Scientist: Here are the two sequences we are discussing.
Target, the acid stress-induced BolA-like protein IbaG/YrbA from Gammaproteobacteria: MSADEVKALLEQALPDTTFEVEGGGAKFSVRAIGDIFAGKRPVQRQQTIYGVLNDKIASGEIHAVTMALFTPDEWSAQEN
Binder, the starting nanobody: QVQLVESGGGSVQAGGSLRLSCVASGDLLYIPIFGWFRQAPGKEREGVAALHLVINATYYADSVKGRFTVSLDNAKNTVYLQMNSLKPEDTALYYCAATKEVTLRVLPIEEYLYWGQGTQVTVSA
Where does the nanobody sit, and what holds it there?

Colleague: Residues are numbered straight along each chain, not by an antibody scheme. The target offers a helix with P42, V43, R45, Q46, Q47 and Y50, a strand running from A64 to L69, and, around them, K27, I57, A58 and H63. In the starting model, the binder's CDR1 places L29 on the target's P42, and Y30 on P42, R45, Q46 and L69. Its CDR2 brings V54 to Q46, Q47 and Y50, and I55 to Y50. Its CDR3 does the most: V102 packs against Y50 and M67 and pairs backbone to backbone with V65, L104 meets I57, E101 forms a salt bridge with K27, and T103, R105 and E111 gather near H63.

Scientist: How far can these effects be trusted?

Colleague: Structures and effects alike are computed: each effect is a structure prediction model's judgment of the interface, and no experiment has confirmed any of them.

Scientist: The first step is in CDR1, Y30->W. What happens?

Colleague: The mutation is predicted to boost binding, so W30 joins the incumbent. Y30 packs on the target's P42, R45, Q46 and L69, and its side chain hydrogen-bonds to the backbone of L69. W30 gives up that bond but keeps all four neighbors and adds A68. A likely reason is that the larger aromatic surface suits this mostly greasy patch well enough to outweigh one lost polar contact.

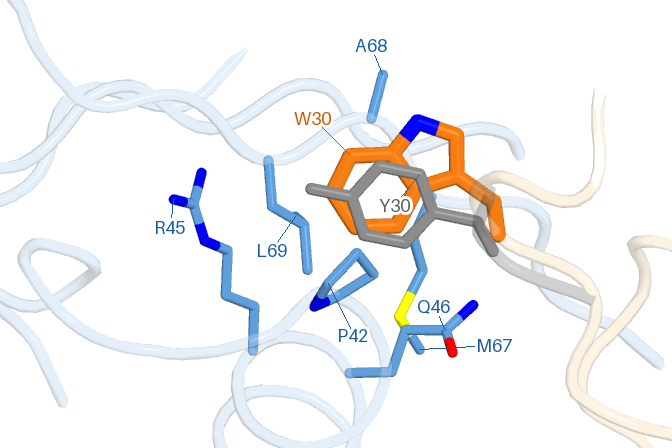
Close-up of Y30->W, with the old side chain in gray, the new one in orange and the target's P42, R45, Q46, M67, A68 and L69 in blue. Throughout, dashed lines are the polar contacts of just the one model drawn; the discussion ignores those that don't recur across predictions.

Scientist: The next step pairs two mutations, W30->Y in CDR1 and E101->L in CDR3. How does the pair compare with the incumbent?

Colleague: Together they are predicted to diminish binding greatly, and the incumbent stays. Neither Y30 nor L101 is placed with confidence. What disappears is W30's broad packing and E101's salt bridge with the target's K27, along with its contacts to A64 and T66. Leucine has no charge to offer a lysine, which probably hurts. The first step already favors W over Y at 30, but the pair can't tell us how much of the loss belongs to each mutation.

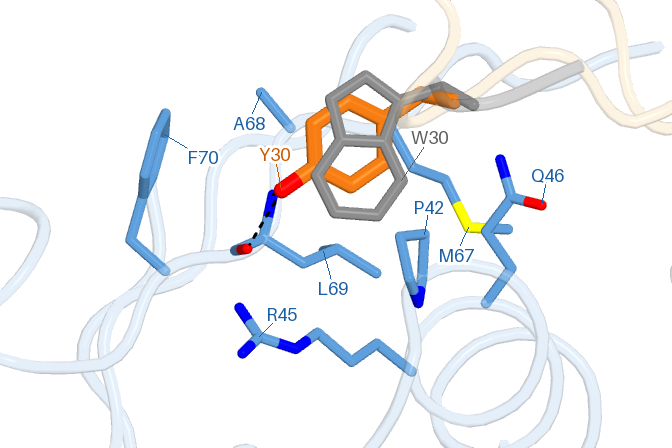
Close-up of W30->Y, with the target's P42, R45, Q46, M67, A68, L69 and F70.

Scientist: Now CDR2, with L53->A. L53 sits near the target's V43 and Q47.

Colleague: This one is predicted to diminish binding, though not drastically, and L53 stays. Both the leucine and the alanine make only light contact with V43 and Q47, so the contacts themselves hardly change. The loss may reflect the smaller greasy surface of alanine beside V43.

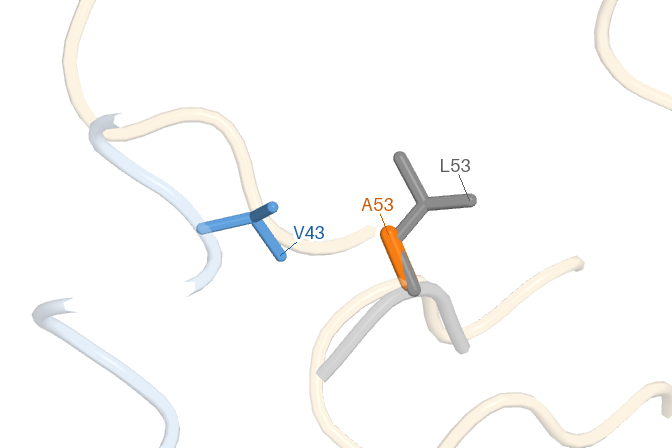
Close-up of L53->A, with the target's V43.

Scientist: Two positions along is I55, which packs on the target's Y50. The step is I55->F.

Colleague: A large drop in binding is predicted, and the incumbent is unchanged. Aromatic against aromatic might sound attractive, yet F55 has no confident placement, and the packing on Y50 goes with it. My inference is that the ring is too bulky for the space beside Y50.

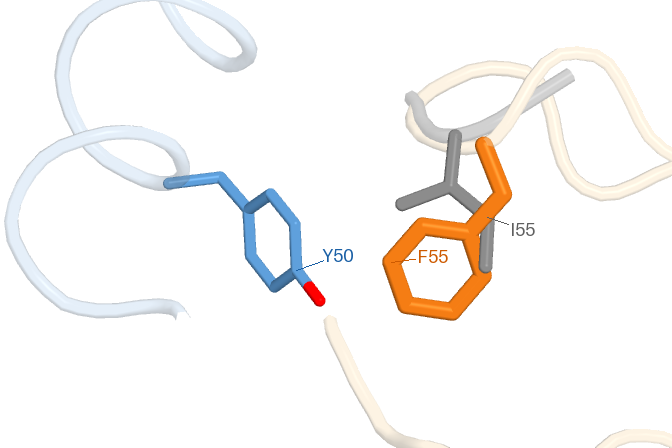
Close-up of I55->F, with the target's Y50.

Scientist: Then CDR3, L104->Y. The leucine lies against the target's I57 and A58.

Colleague: It is predicted to diminish binding greatly, so L104 remains. This happens even though Y104 still packs on I57 and A58 and gains a hydrogen bond to Y50. A new hydrogen bond is no guarantee of a better interface. Tyrosine is bulkier and more polar than leucine, and that probably suits this greasy spot less well.

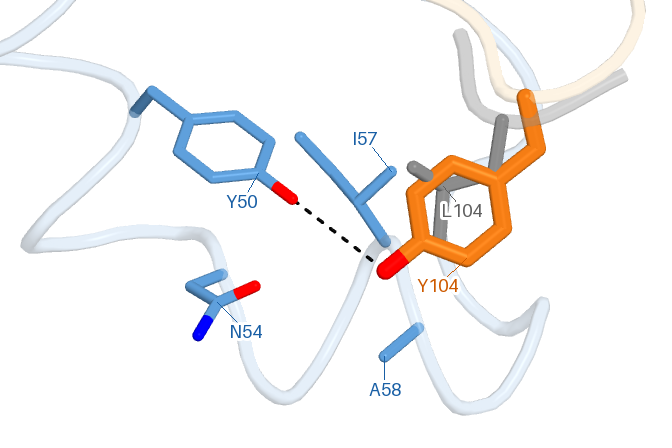
Close-up of L104->Y, with the target's Y50, N54, I57 and A58.

Scientist: Back to CDR1 for L29->F, next to the target's P42.

Colleague: Binding is predicted to fall sharply, and L29 is kept. F29 still packs on P42, so the local contact survives. The changes show up in CDR3, where E111 loses its hydrogen bond to H63 and E101 trades its contact with T66 for one with V65. The larger ring may disturb the fit, but the contacts don't say how.

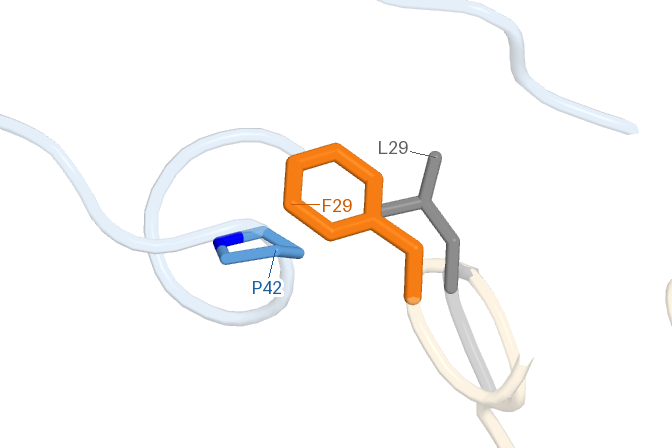
Close-up of L29->F, with the target's P42.

Scientist: The next step trims the center of CDR3, V102->A.

Colleague: That is predicted to diminish binding by a wide margin, and the incumbent holds. V102 packs on the target's Y50 and M67 while its backbone pairs with that of V65. With alanine, the residue is no longer confidently placed, and none of those contacts can be counted on. Alanine probably has too little greasy surface to hold on between Y50 and M67.

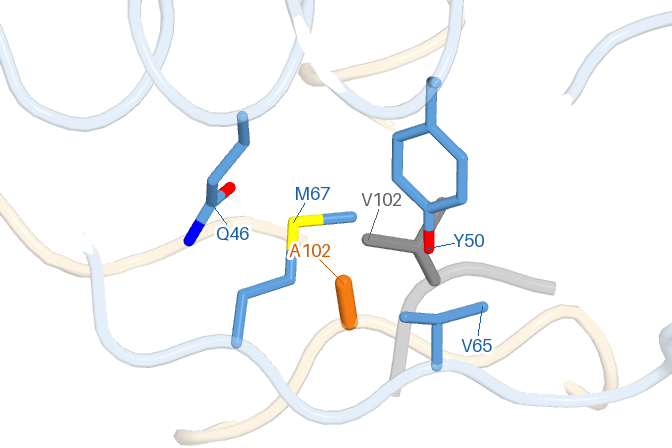
Close-up of V102->A, with the target's Q46, Y50, V65 and M67.

Scientist: Another pair: E101->D, together with L104->Y, which we have already seen alone.

Colleague: The pair is predicted to diminish binding, though less severely than L104->Y alone, and neither mutation is kept. D101 keeps the negative charge but loses the salt bridge with the target's K27 and the contact with T66, holding only A64. Its shorter side chain may not reach as well. Y104 again bonds to Y50 and now packs on it too, without rescuing the design. Why the pair fares less badly than the single mutation isn't clear from the contacts.

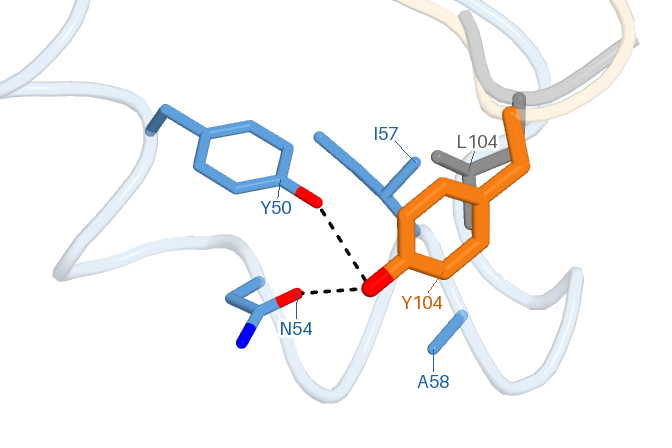
Close-up of L104->Y in the step that also carries E101->D, with the target's Y50, N54, I57 and A58.

Scientist: The next step also changes two loops at once: I55->A in CDR2 and R105->Y in CDR3.

Colleague: Together they are predicted to boost binding, and both enter the incumbent. A55 still packs on the target's Y50, and Y105 still packs on H63, as the arginine did. Nearby, the backbone hydrogen bond to Q47 passes from V54 to L53. Tyrosine can offer H63 an aromatic face without arginine's positive charge, which may help, but the pair doesn't show which mutation matters.

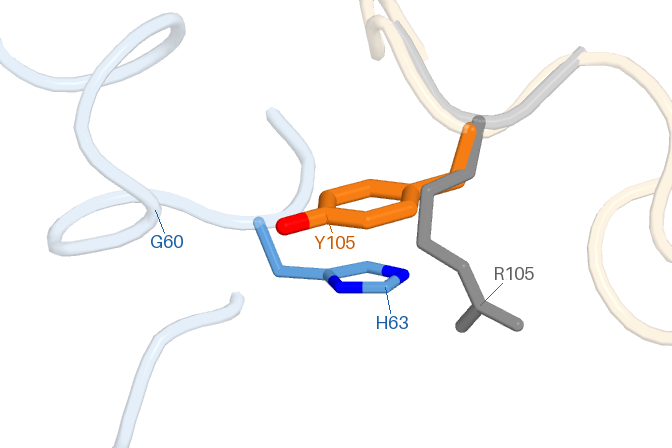
Close-up of R105->Y, with the target's G60 and H63.

Scientist: Now P32->A in CDR1, close to the target's Q46.

Colleague: It is predicted to boost binding, so A32 is carried forward. Both residues only graze Q46, and no other contact shifts, so the interface doesn't explain the gain. Alanine does free the backbone from proline's rigidity, and the loop may settle better for it, but that is a guess.

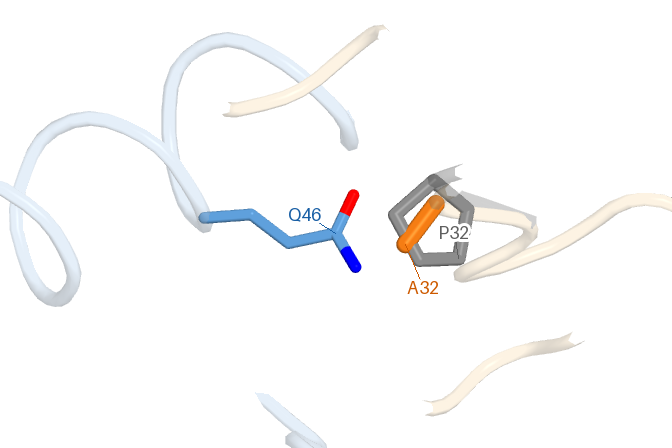
Close-up of P32->A, with the target's Q46.

Scientist: Next is K100->Q, at the start of the CDR3 contacts.

Colleague: Predicted binding stays about the same, and the incumbent keeps K100. Either side chain touches the target's V65 and T66 only lightly. W30 loses its contact with R45 in this model, with no clear cost. Removing a positive charge seems to matter little here, probably because the lysine has no strong partner.

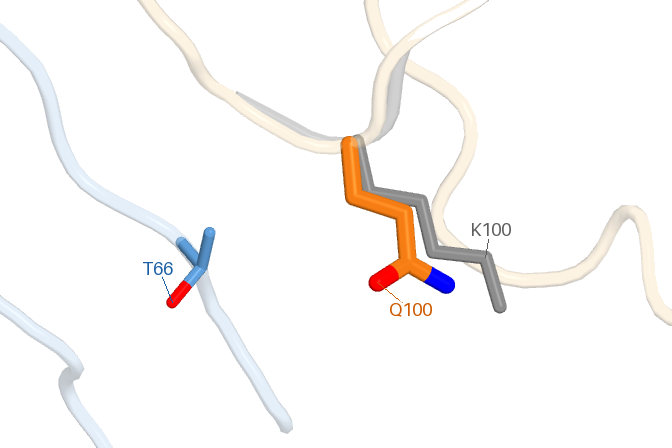
Close-up of K100->Q, with the target's T66.

Scientist: Then Y105->D, which tests the new tyrosine beside the target's H63.

Colleague: Essentially no change in binding is predicted, and Y105 stays. Aspartate packs on H63 as well, despite being smaller, negatively charged and not aromatic. That weakens the aromatic argument I gave for Y105: this position seems tolerant, at least between these two side chains.

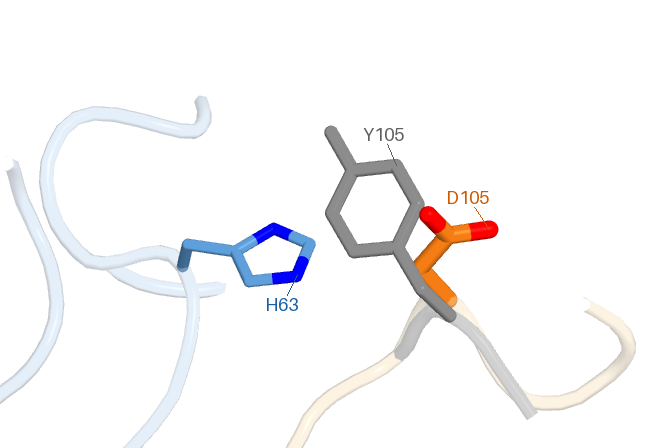
Close-up of Y105->D, with the target's H63.

Scientist: V102 comes up once more, this time as V102->M.

Colleague: A steep loss of binding is predicted, and V102 remains. M102 still reaches the target's M67 and picks up Q46, but it loses Y50 and the backbone pairing with V65. W30 also drops a backbone hydrogen bond to Q46. Alanine is smaller than valine and methionine is longer, and both fare badly, so the site probably wants a side chain of valine's size.

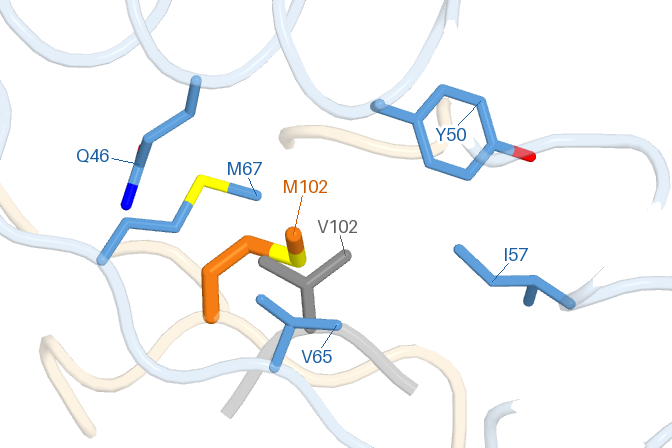
Close-up of V102->M, with the target's Q46, Y50, I57, V65 and M67.

Scientist: Another pair now, A55->L in CDR2 and E111->D in CDR3.

Colleague: The two together are predicted to leave binding about where it was, so A55 and E111 stay. L55 packs on the target's Y50 just as A55 does. D111 keeps a hydrogen bond to H63 and gains a salt bridge with K27, but no longer packs on H63. The backbone hydrogen bond to Q47 moves from L53 back to V54. Gains and losses may cancel, though the pair could also hide two opposing effects.

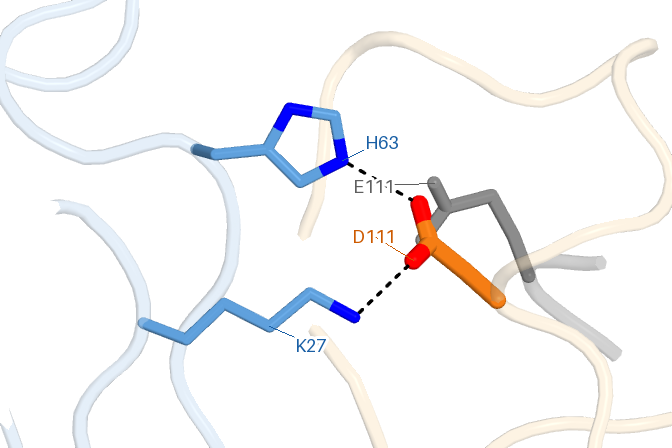
Close-up of E111->D, with the target's K27 and H63.

Scientist: Next to W30 is I31, which only grazes the target's Q46. The step is I31->S.

Colleague: It is predicted to diminish binding greatly, and I31 is retained. S31 touches Q46 as lightly as I31 does, and the one listed loss is W30's packing on A68. That seems too little to account for so large a drop. Serine is smaller and polar, so I31 may support the loop that carries W30, but the contacts can't confirm it.

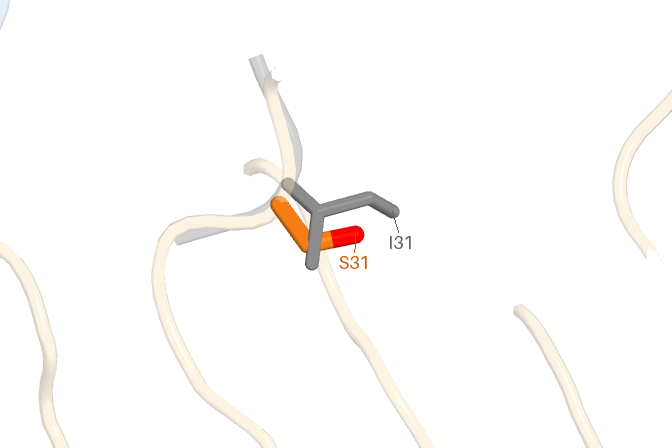
Close-up of I31->S, with no target residue close enough to be drawn.

Scientist: One more pair, with neighbors in CDR3: V102->L and T103->P.

Colleague: This pair is predicted to diminish binding severely, and the incumbent stands. Neither new residue is confidently placed. That puts at risk V102's packing on the target's Y50 and M67, its backbone pairing with V65, and T103's side-chain hydrogen bond to the backbone of H63. Proline has no such side-chain group to offer, which is a likely part of the loss, but the blame can't be divided.

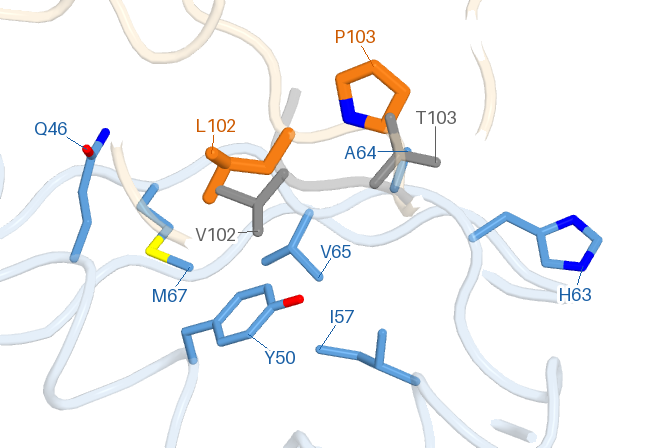
Close-up of V102->L and T103->P, with the target's Q46, Y50, I57, H63, A64, V65 and M67.

Scientist: That was the last step. Which design comes out on top?

Colleague: The incumbent as it stood after P32->A. It carries Y30->W, P32->A, I55->A and R105->Y, and it is predicted to bind far better than the starting nanobody.
Final nanobody: QVQLVESGGGSVQAGGSLRLSCVASGDLLWIAIFGWFRQAPGKEREGVAALHLVANATYYADSVKGRFTVSLDNAKNTVYLQMNSLKPEDTALYYCAATKEVTLYVLPIEEYLYWGQGTQVTVSA

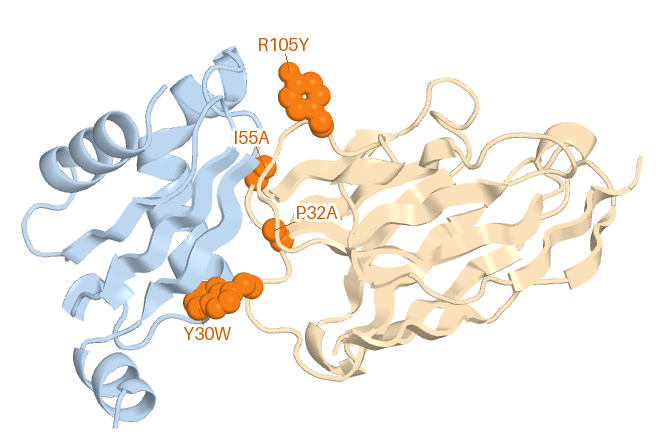
The whole final complex, with the target in pale blue, the binder in pale orange and the side chains that differ from the start shown as orange spheres.

Scientist: So what does this target want from a binder?

Colleague: The predictions favor a greasy center with polar contacts around it. At 30, they favor a broad aromatic, W over Y, across the target's P42, Q46, A68 and L69. At 102, they favor V, packed between Y50 and M67 with its backbone paired to V65; A and M each fail alone, and L fails in a pair. L104 suits I57 and A58 better than Y does, and L29 suits P42 better than F.

Scientist: And the less obvious positions?

Colleague: Keep L53 and I31, even though their contacts are light. Beside Y50, position 55 should avoid F; A and L look acceptable, but each was seen only in a pair. A acid at 101 makes sense near K27, with E the safer choice, although L and D there were also tried only in pairs, and the final model no longer shows that salt bridge. T103 and E111 both serve H63, with D at 111 perhaps tolerated. Positions 100 and 105 look forgiving, and A is favored over P at 32 for reasons the contacts don't reveal. Above all, avoid swapping a well-fitted greasy side chain for a bulkier one just to gain a contact.